# An Antibody Fv Against a DUF5655 Domain

The starting design is an antibody Fv that straddles a loop, a helix and a strand of a DUF5655 domain-containing protein from Bacillales. All structures and binding outcomes here are computed, not measured.

Target: MNNLKEIFLKNNYNIKKETTKAVEFENIFVKQVVYLLPNQEISIVLNPKIVEGNEELETKSFKKYHSTALKQFPKKRNKGKQPINYGYSFKFQSDNELNTFLSNFNSRFCE

Starting design: VH: QVQLQQSGPRLVRPSQTLSLTCAISGDSVSSRGIIWNWIRQSPSRGLEWLGYTGIFRDVNNDYAVSVKSRITVNPDTSRNQFTLQLNSVTPEDTALYYCARSKTAFIFEYWGQGTLVTVSS VL: QSALTQPASVSGSPGQSITISCTGTSSVDISLGLVSWYQQHPDKAPKVLLYYVDKRPSGVSSRFSGSKSGNTASLTISGLQAEDQADYHCSSYASSEPQVFGGGTKLTVL

The two are predicted to dock like this:
Amino acid sequence: MNNLKEIFLKNNYNIKKETTKAVEFENIFVKQVVYLLPNQEISIVLNPKIVEGNEELETKSFKKYHSTALKQFPKKRNKGKQPINYGYSFKFQSDNELNTFLSNFNSRFCE
Amino acid sequence: QVQLQQSGPRLVRPSQTLSLTCAISGDSVSSRGIIWNWIRQSPSRGLEWLGYTGIFRDVNNDYAVSVKSRITVNPDTSRNQFTLQLNSVTPEDTALYYCARSKTAFIFEYWGQGTLVTVSS
Amino acid sequence: QSALTQPASVSGSPGQSITISCTGTSSVDISLGLVSWYQQHPDKAPKVLLYYVDKRPSGVSSRFSGSKSGNTASLTISGLQAEDQADYHCSSYASSEPQVFGGGTKLTVL
Repeated sequence: MNNLKEIFLKNNYNIKKETTKAVEFENIFVKQVVYLLPNQEISIVLNPKIVEGNEELETKSFKKYHSTALKQFPKKRNKGKQPINYGYSFKFQSDNELNTFLSNFNSRFCE
Repeated sequence: QVQLQQSGPRLVRPSQTLSLTCAISGDSVSSRGIIWNWIRQSPSRGLEWLGYTGIFRDVNNDYAVSVKSRITVNPDTSRNQFTLQLNSVTPEDTALYYCARSKTAFIFEYWGQGTLVTVSS
Repeated sequence: QSALTQPASVSGSPGQSITISCTGTSSVDISLGLVSWYQQHPDKAPKVLLYYVDKRPSGVSSRFSGSKSGNTASLTISGLQAEDQADYHCSSYASSEPQVFGGGTKLTVL
């Protein structure tokens, strides 16, 4: 977990909030939020506003992810239940793969 | 190549606003991925990061908790400079003020020459 | 107090190695590896020596090296020279704000 946090911090993110369910990161330059999940895989959750309508990101995403921990993200119904916060999860095979993604993410998708 | 030239008054009275300017050459205040910082130094507190400004689409700022209620840092694209305004100063704000450029993880590779500001009546 | 603790002073003789420590308090986790070191000569602005614990910018002598262990980072200066006499500051990410500095260490070369 600390090595993944280090990767975010070195890519100009600040930790805004940390819970048992997610770490909320905010980019210094564009104020864009990404969540890191505390599971055995390297998993992040991206904002639907960035992912929806972007074919590359939609293709790379693993699945929609619903959690009340995603406080900065919009809400949507999941299987007929009350709307809760959601995003798109992405998995990485290594620390280096995550670092490469984060180093280019804002210039590719948020400008 | 990149140079930061500071200017501003060296004496400010208590309760007034401290205003400093940092002129940039060899780079642009609007350069993407760059933030422009103010840092001060005093014998009692050493180096203190105060805040930054940067332009990506909109002006983005963040400030140190200790001064957050009194500080503003603004870019000026027309003059290629950025400014510090610190309101309601007290003698505790007497310090050597630096501007600094950072690119990643707040690594301050370029610094201005420093401006010693005294706050006294 | 400062979020990062440094010794107030250290000294050494030319040719020796010295080490300056920087220990995080409750708001700073040095193990995250975001420690930088700055050298400051009298009447001059600080100059970055190391970042990310042990990375040297271009133009910085390999006599300056860094390490971390637990919540403490260390700056080591080998082959001490008279011009190394200066103040040394560590800095790091802190949980409450993006950057905090240590109180500084005065190095005297005897």

Numbering is sequential along each chain. Heavy-chain Ile35, Tyr52, Phe56 and Phe106 gather around the target's hydrophobic Ile28–Val30 loop. Light-chain Leu34, Tyr52 and Tyr93 cover Leu9 and Lys10 on the target's helix, and Tyr93 also reaches its strand.

## 1. Heavy-chain F56W/N61E

Phe56 lies against target Phe29, Val30 and Glu111, while Asn61 grazes target Lys31. This candidate is predicted to engage the target about as tightly as the starting design, which remains the running best. Both replacements keep the same partners, so the larger ring seems to fit without adding anything.

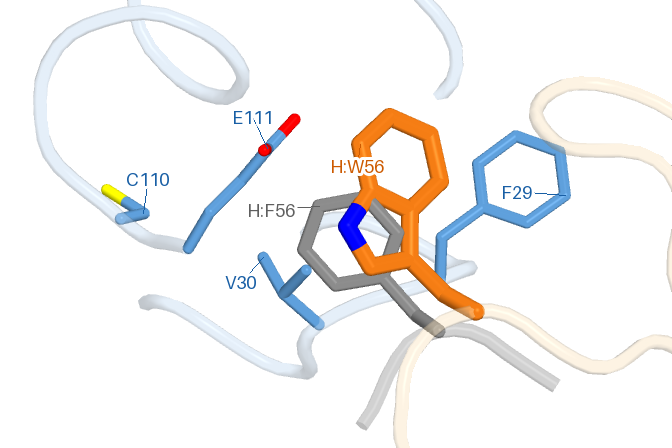
Heavy-chain F56W beside target Phe29, Val30 and Glu111, with the old side chain gray, the new orange and the target blue. Dashes in these pictures mark polar contacts in a single prediction; only those that persist from model to model count as bonds in the text.

## 2. Heavy-chain N61T / light-chain P98G

Asn61 brushes target Lys31, and Pro98 has no lasting contact. With these mutations applied, predicted binding is enhanced, and the candidate becomes the running best. Neither new residue holds the target, so the effect is presumably indirect. Elsewhere, heavy-chain Asn60 gains a hydrogen bond to the target's Ile28 backbone, and light-chain Asp29 a salt bridge to target Lys5.

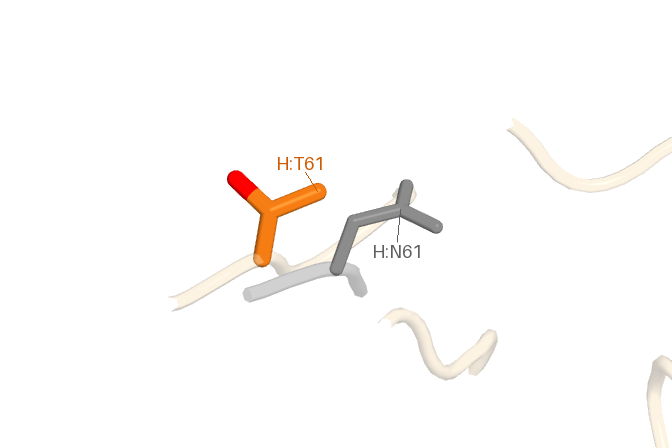
Heavy-chain N61T, with no target residue near enough to show.

## 3. Heavy-chain A105S / light-chain S31D

Ala105 hydrogen-bonds through its backbone to target Asn12; Ser31 touches target Met1 and hydrogen-bonds to Glu6. For this pair, computed binding is far lower, and it is dropped. No reliable pose emerges, though aspartate beside the target's Glu6 would plausibly be repelled.

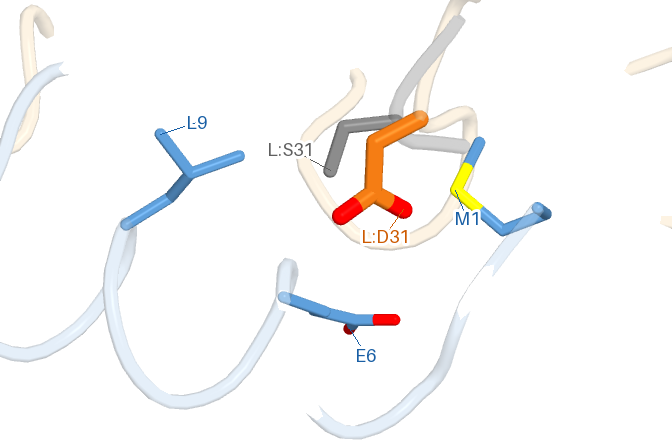
Light-chain S31D with target Met1, Glu6 and Leu9.

## 4. Heavy-chain Y52L/N60Q/T104G

Tyr52 rests on target Ile28, Asn60 hydrogen-bonds to the target backbone at Ile28 and Phe29, and Thr104 skims target Asn12. Following these mutations, the modelled complex shows greatly impaired binding, and the running best stands. Leu52 scarcely reaches the loop, Gln60 touches it without those bonds, and Gly104 stays marginal. Lost packing and hydrogen-bond geometry may both contribute.

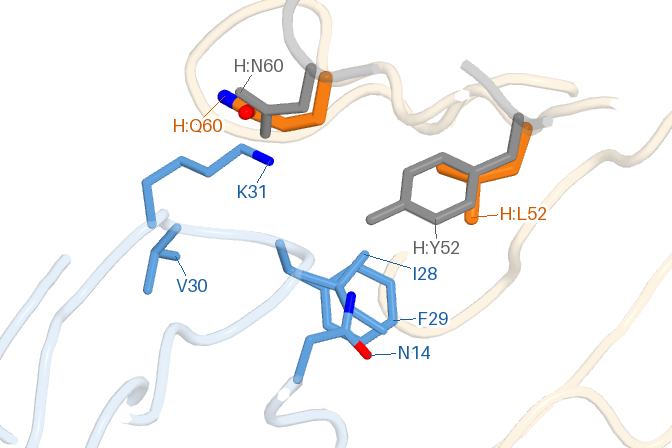
Heavy-chain N60Q/Y52L with target Asn14 and Ile28–Lys31.

## 5. Heavy-chain G54L/A105P/I107V

Gly54 and Ile107 make no steady contact, while the Ala105 backbone bonds to target Asn12. In this variant, predicted recognition improves over the running best, and all three mutations are kept. Leu54 now covers target Ile28 and Phe29, Pro105 trades the hydrogen bond for packing, and Val107 remains out of contact. Added hydrophobic burial is a plausible cause, although no mutation is tested alone.

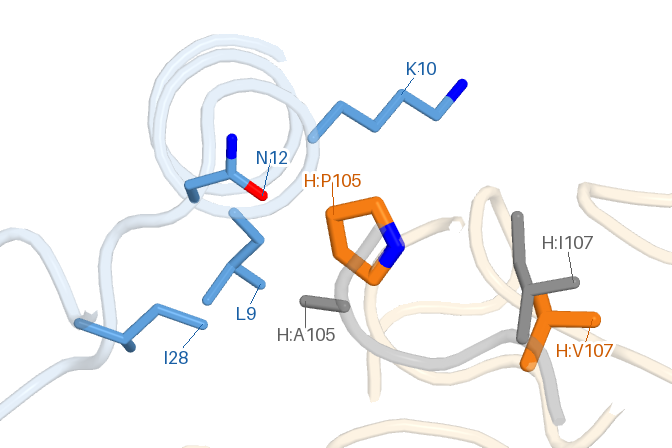
Heavy-chain A105P/I107V with target Leu9, Lys10, Asn12 and Ile28.

## 6. Heavy-chain I34L/I35Y

Ile34 grazes target Phe29, whereas Ile35 nestles against both Ile28 and Phe29. Modelled engagement by this variant wanes sharply, and it is discarded. Its placement is uncertain; tyrosine may be too bulky for the space isoleucine fills.

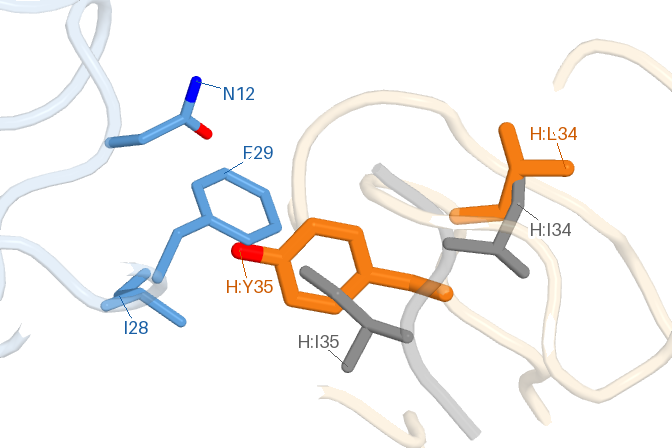
Heavy-chain I35Y/I34L with target Asn12, Ile28 and Phe29.

## 7. Light-chain D29N/L34I

Asp29 bonds to the target's Met1 backbone and pairs with Lys5, near the like-charged Glu18. Leu34 covers target Glu6, Leu9 and Lys10. This binder is expected to engage about as tightly as the running best, which stays. Asn29 bonds to target Asn2 instead, and Ile34 still covers Leu9 and Lys10. Relief from repulsion may offset the lost salt bridge.

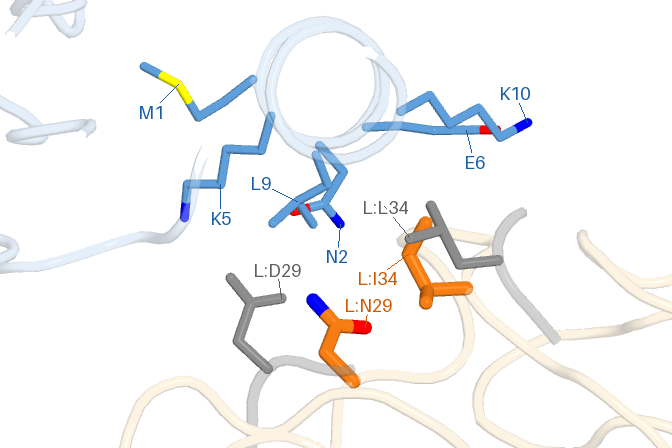
Light-chain L34I/D29N with target Met1, Asn2, Lys5, Leu9 and Lys10.

## 8. Light-chain L32D/Y93I

Leu32 skims target Glu6; Tyr93 lies on target Leu9 and Ile15 and hydrogen-bonds to the latter's backbone. With both mutations applied, predicted binding is greatly reduced, and neither is kept. Ile93 retains the packing but loses the bond, while Asp32 meets target Lys5. The missing hydroxyl, or new negative charge near target Glu6, could be responsible.

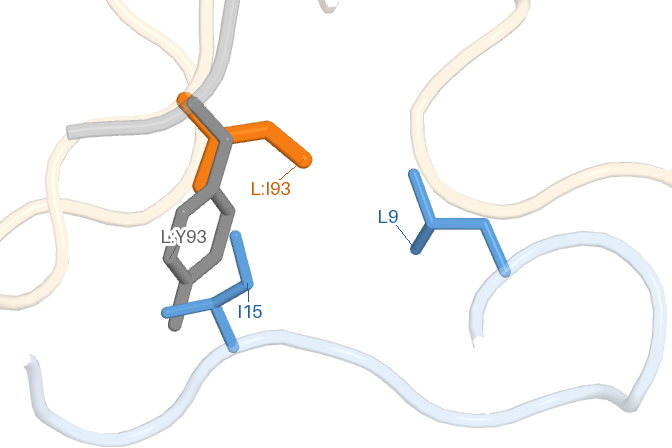
Light-chain Y93I with target Leu9 and Ile15, the old binder overlaid on the new pose.

## 9. Heavy-chain L54V/F56Y

Leu54 contacts target Ile28 and Phe29; Phe56 contacts target Phe29, Val30 and Cys110. For L54V/F56Y, computed binding is higher, giving a new running best. Val54 keeps the Phe29 contact, Tyr56 adds a hydrogen bond to target Glu111, and heavy-chain Asp62 gains a salt bridge to target Lys16. Together the mutations may seat this binder loop better.

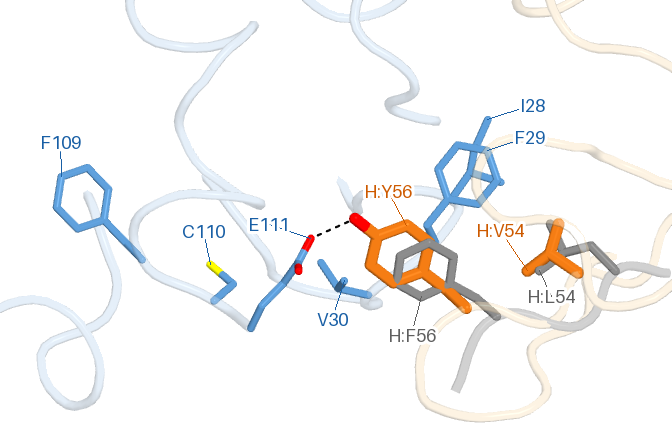
Heavy-chain F56Y/L54V with target Ile28–Val30 and Phe109–Glu111.

## 10. Heavy-chain N60I / light-chain I30V

Asn60 bonds to the target's Phe29 backbone and touches Lys31; Ile30 shares a backbone hydrogen bond with target Met1. Following these mutations, the complex shows impaired predicted binding, and both are dropped. Ile60 keeps only the Lys31 contact, and Val30 disengages. Losing these backbone attachments probably matters.

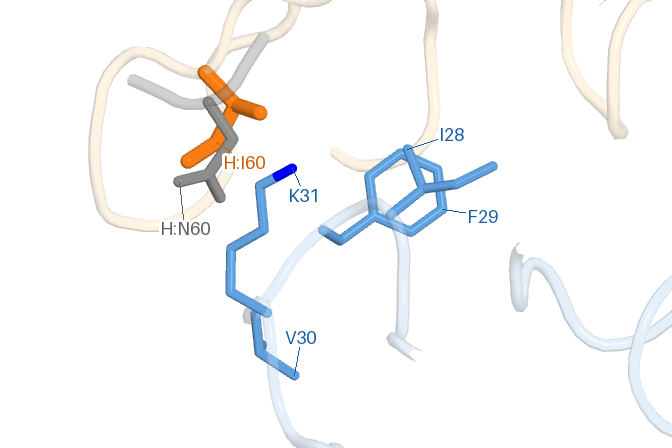
Heavy-chain N60I with target Ile28–Lys31.

## 11. Heavy-chain P105Q / light-chain G33Y

Pro105 sits against target Lys10 and Asn12, and the Gly33 backbone bonds to target Glu6. In this variant, modelled recognition is poorer than in the running best, which is retained. Gln105 hydrogen-bonds to target Asn12, Tyr13 and Asn14, but Tyr33 loses the Glu6 bond and heavy-chain Asp62 its salt bridge. The new bonds apparently cannot repay such losses.

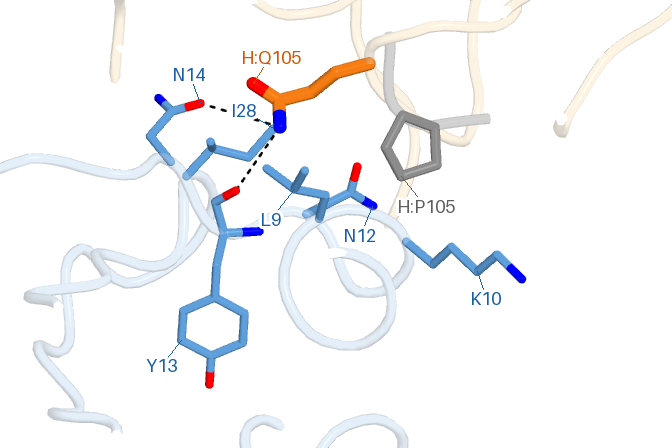
Heavy-chain P105Q with target Lys10, Asn12, Tyr13 and Asn14.

## 12. Heavy-chain I34K/I35N

Ile34 lies at the fringe of target Phe29, and Ile35 presses on target Ile28 and Phe29. Predicted engagement falls steeply, and the candidate is set aside. Lys34 finds no steady partner, and Asn35 hardly meets the loop. A small polar amide is probably poor cover for this greasy patch.

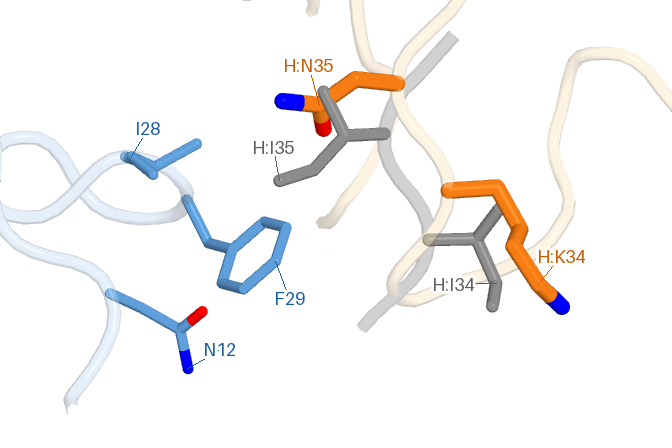
Heavy-chain I35N/I34K with target Asn12, Ile28 and Phe29.

## 13. Light-chain G33T/L34P

Gly33 bonds to target Glu6, and Leu34 spans target Glu6, Leu9 and Lys10. The binder bearing G33T/L34P is predicted to hold about as tightly as the running best, which stays. Both new residues contact target Leu9, and Pro34 also meets Glu6. Light-chain Ser95 bonds to target Lys5 as Asp29 releases it, suggesting compensation along the helix.

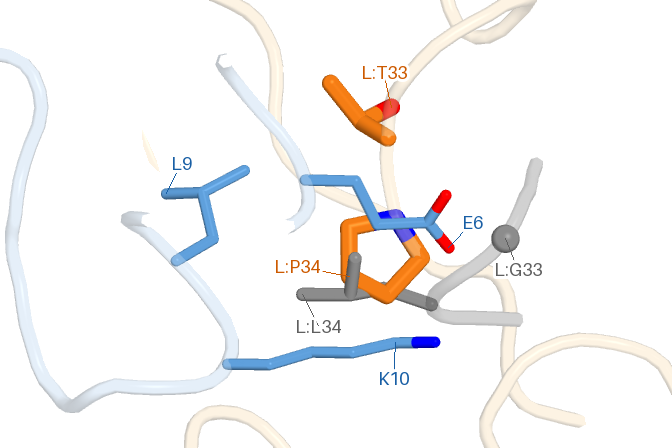
Light-chain L34P/G33T with target Glu6, Leu9 and Lys10.

## 14. Heavy-chain Y56F/T61N

Tyr56 covers target Phe29 and Val30 and bonds to Glu111; Thr61 brushes target Lys31. With both reverted, predicted binding is roughly maintained, and the running best is unchanged. Phe56 keeps the loop contacts and exchanges target Glu111 for Phe109 and Cys110, while Asn61 has no steady contact. Neither Tyr56's hydroxyl nor Thr61 appears essential to the earlier gains.

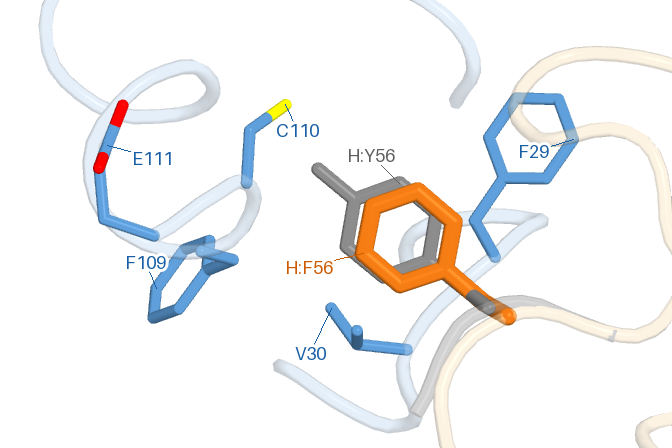
Heavy-chain Y56F with target Phe29, Val30, Phe109 and Cys110.

## 15. Heavy-chain I35W / light-chain S95L

Ile35 abuts target Ile28 and Phe29, and Ser95 hydrogen-bonds to target Glu18. For this pair, computed binding is far lower, and it is rejected. There is no dependable pose to explain why, but tryptophan may crowd the loop, and leucine lacks serine's hydroxyl.

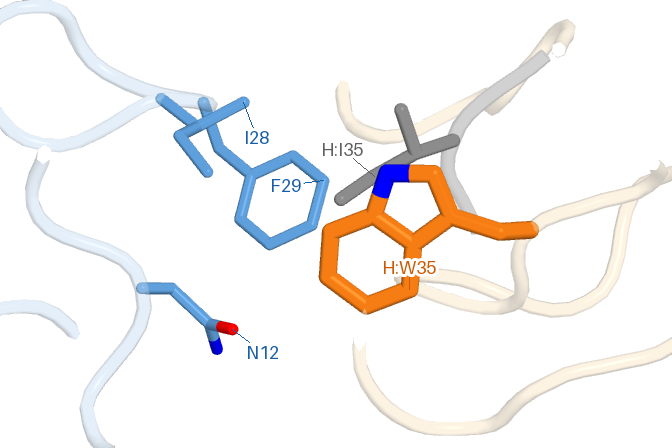
Heavy-chain I35W with target Asn12, Ile28 and Phe29.

## What the target wants

Candidate 9 is the overall best, with far better predicted binding than the start and a confidently modelled interface. It carries heavy-chain G54V/F56Y/N61T/A105P/I107V and light-chain P98G.

Final design: VH: QVQLQQSGPRLVRPSQTLSLTCAISGDSVSSRGIIWNWIRQSPSRGLEWLGYTVIYRDVNTDYAVSVKSRITVNPDTSRNQFTLQLNSVTPEDTALYYCARSKTPFVFEYWGQGTLVTVSS VL: QSALTQPASVSGSPGQSITISCTGTSSVDISLGLVSWYQQHPDKAPKVLLYYVDKRPSGVSSRFSGSKSGNTASLTISGLQAEDQADYHCSSYASSEGQVFGGGTKLTVL

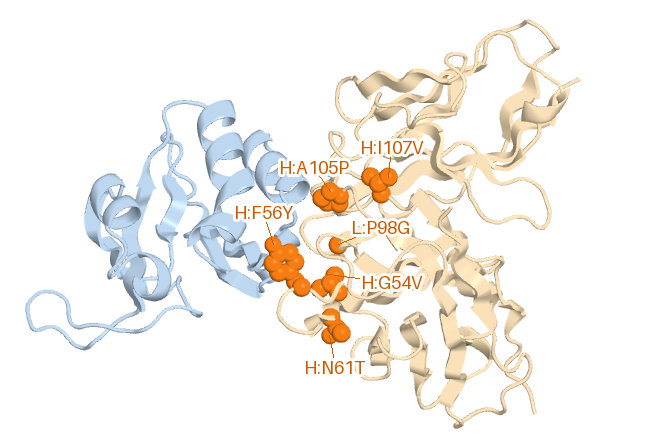
The final complex, with the target pale blue, the binder pale orange and side chains that differ from the start as orange spheres.

Because the mutations come in groups, preferences at single positions are inferences. The predictions favor close hydrophobic cover of target Ile28 and Phe29 by the heavy chain: isoleucine at 35, tyrosine at 52, a modest aliphatic residue at 54 and an aromatic ring at 56. Proline suits heavy-chain 105, beside target Asn12. They also favor side chains that hydrogen-bond to the target's backbone, namely heavy-chain Asn60 and light-chain Tyr93. Over the target's helix, light-chain 34 accepts leucine, isoleucine or proline.

The predictions argue against aromatic or polar replacements at heavy-chain 35, acidic residues at light-chain 31 and 32 near target Glu6, and giving up the Asn60 or Tyr93 hydrogen bonds for packing alone.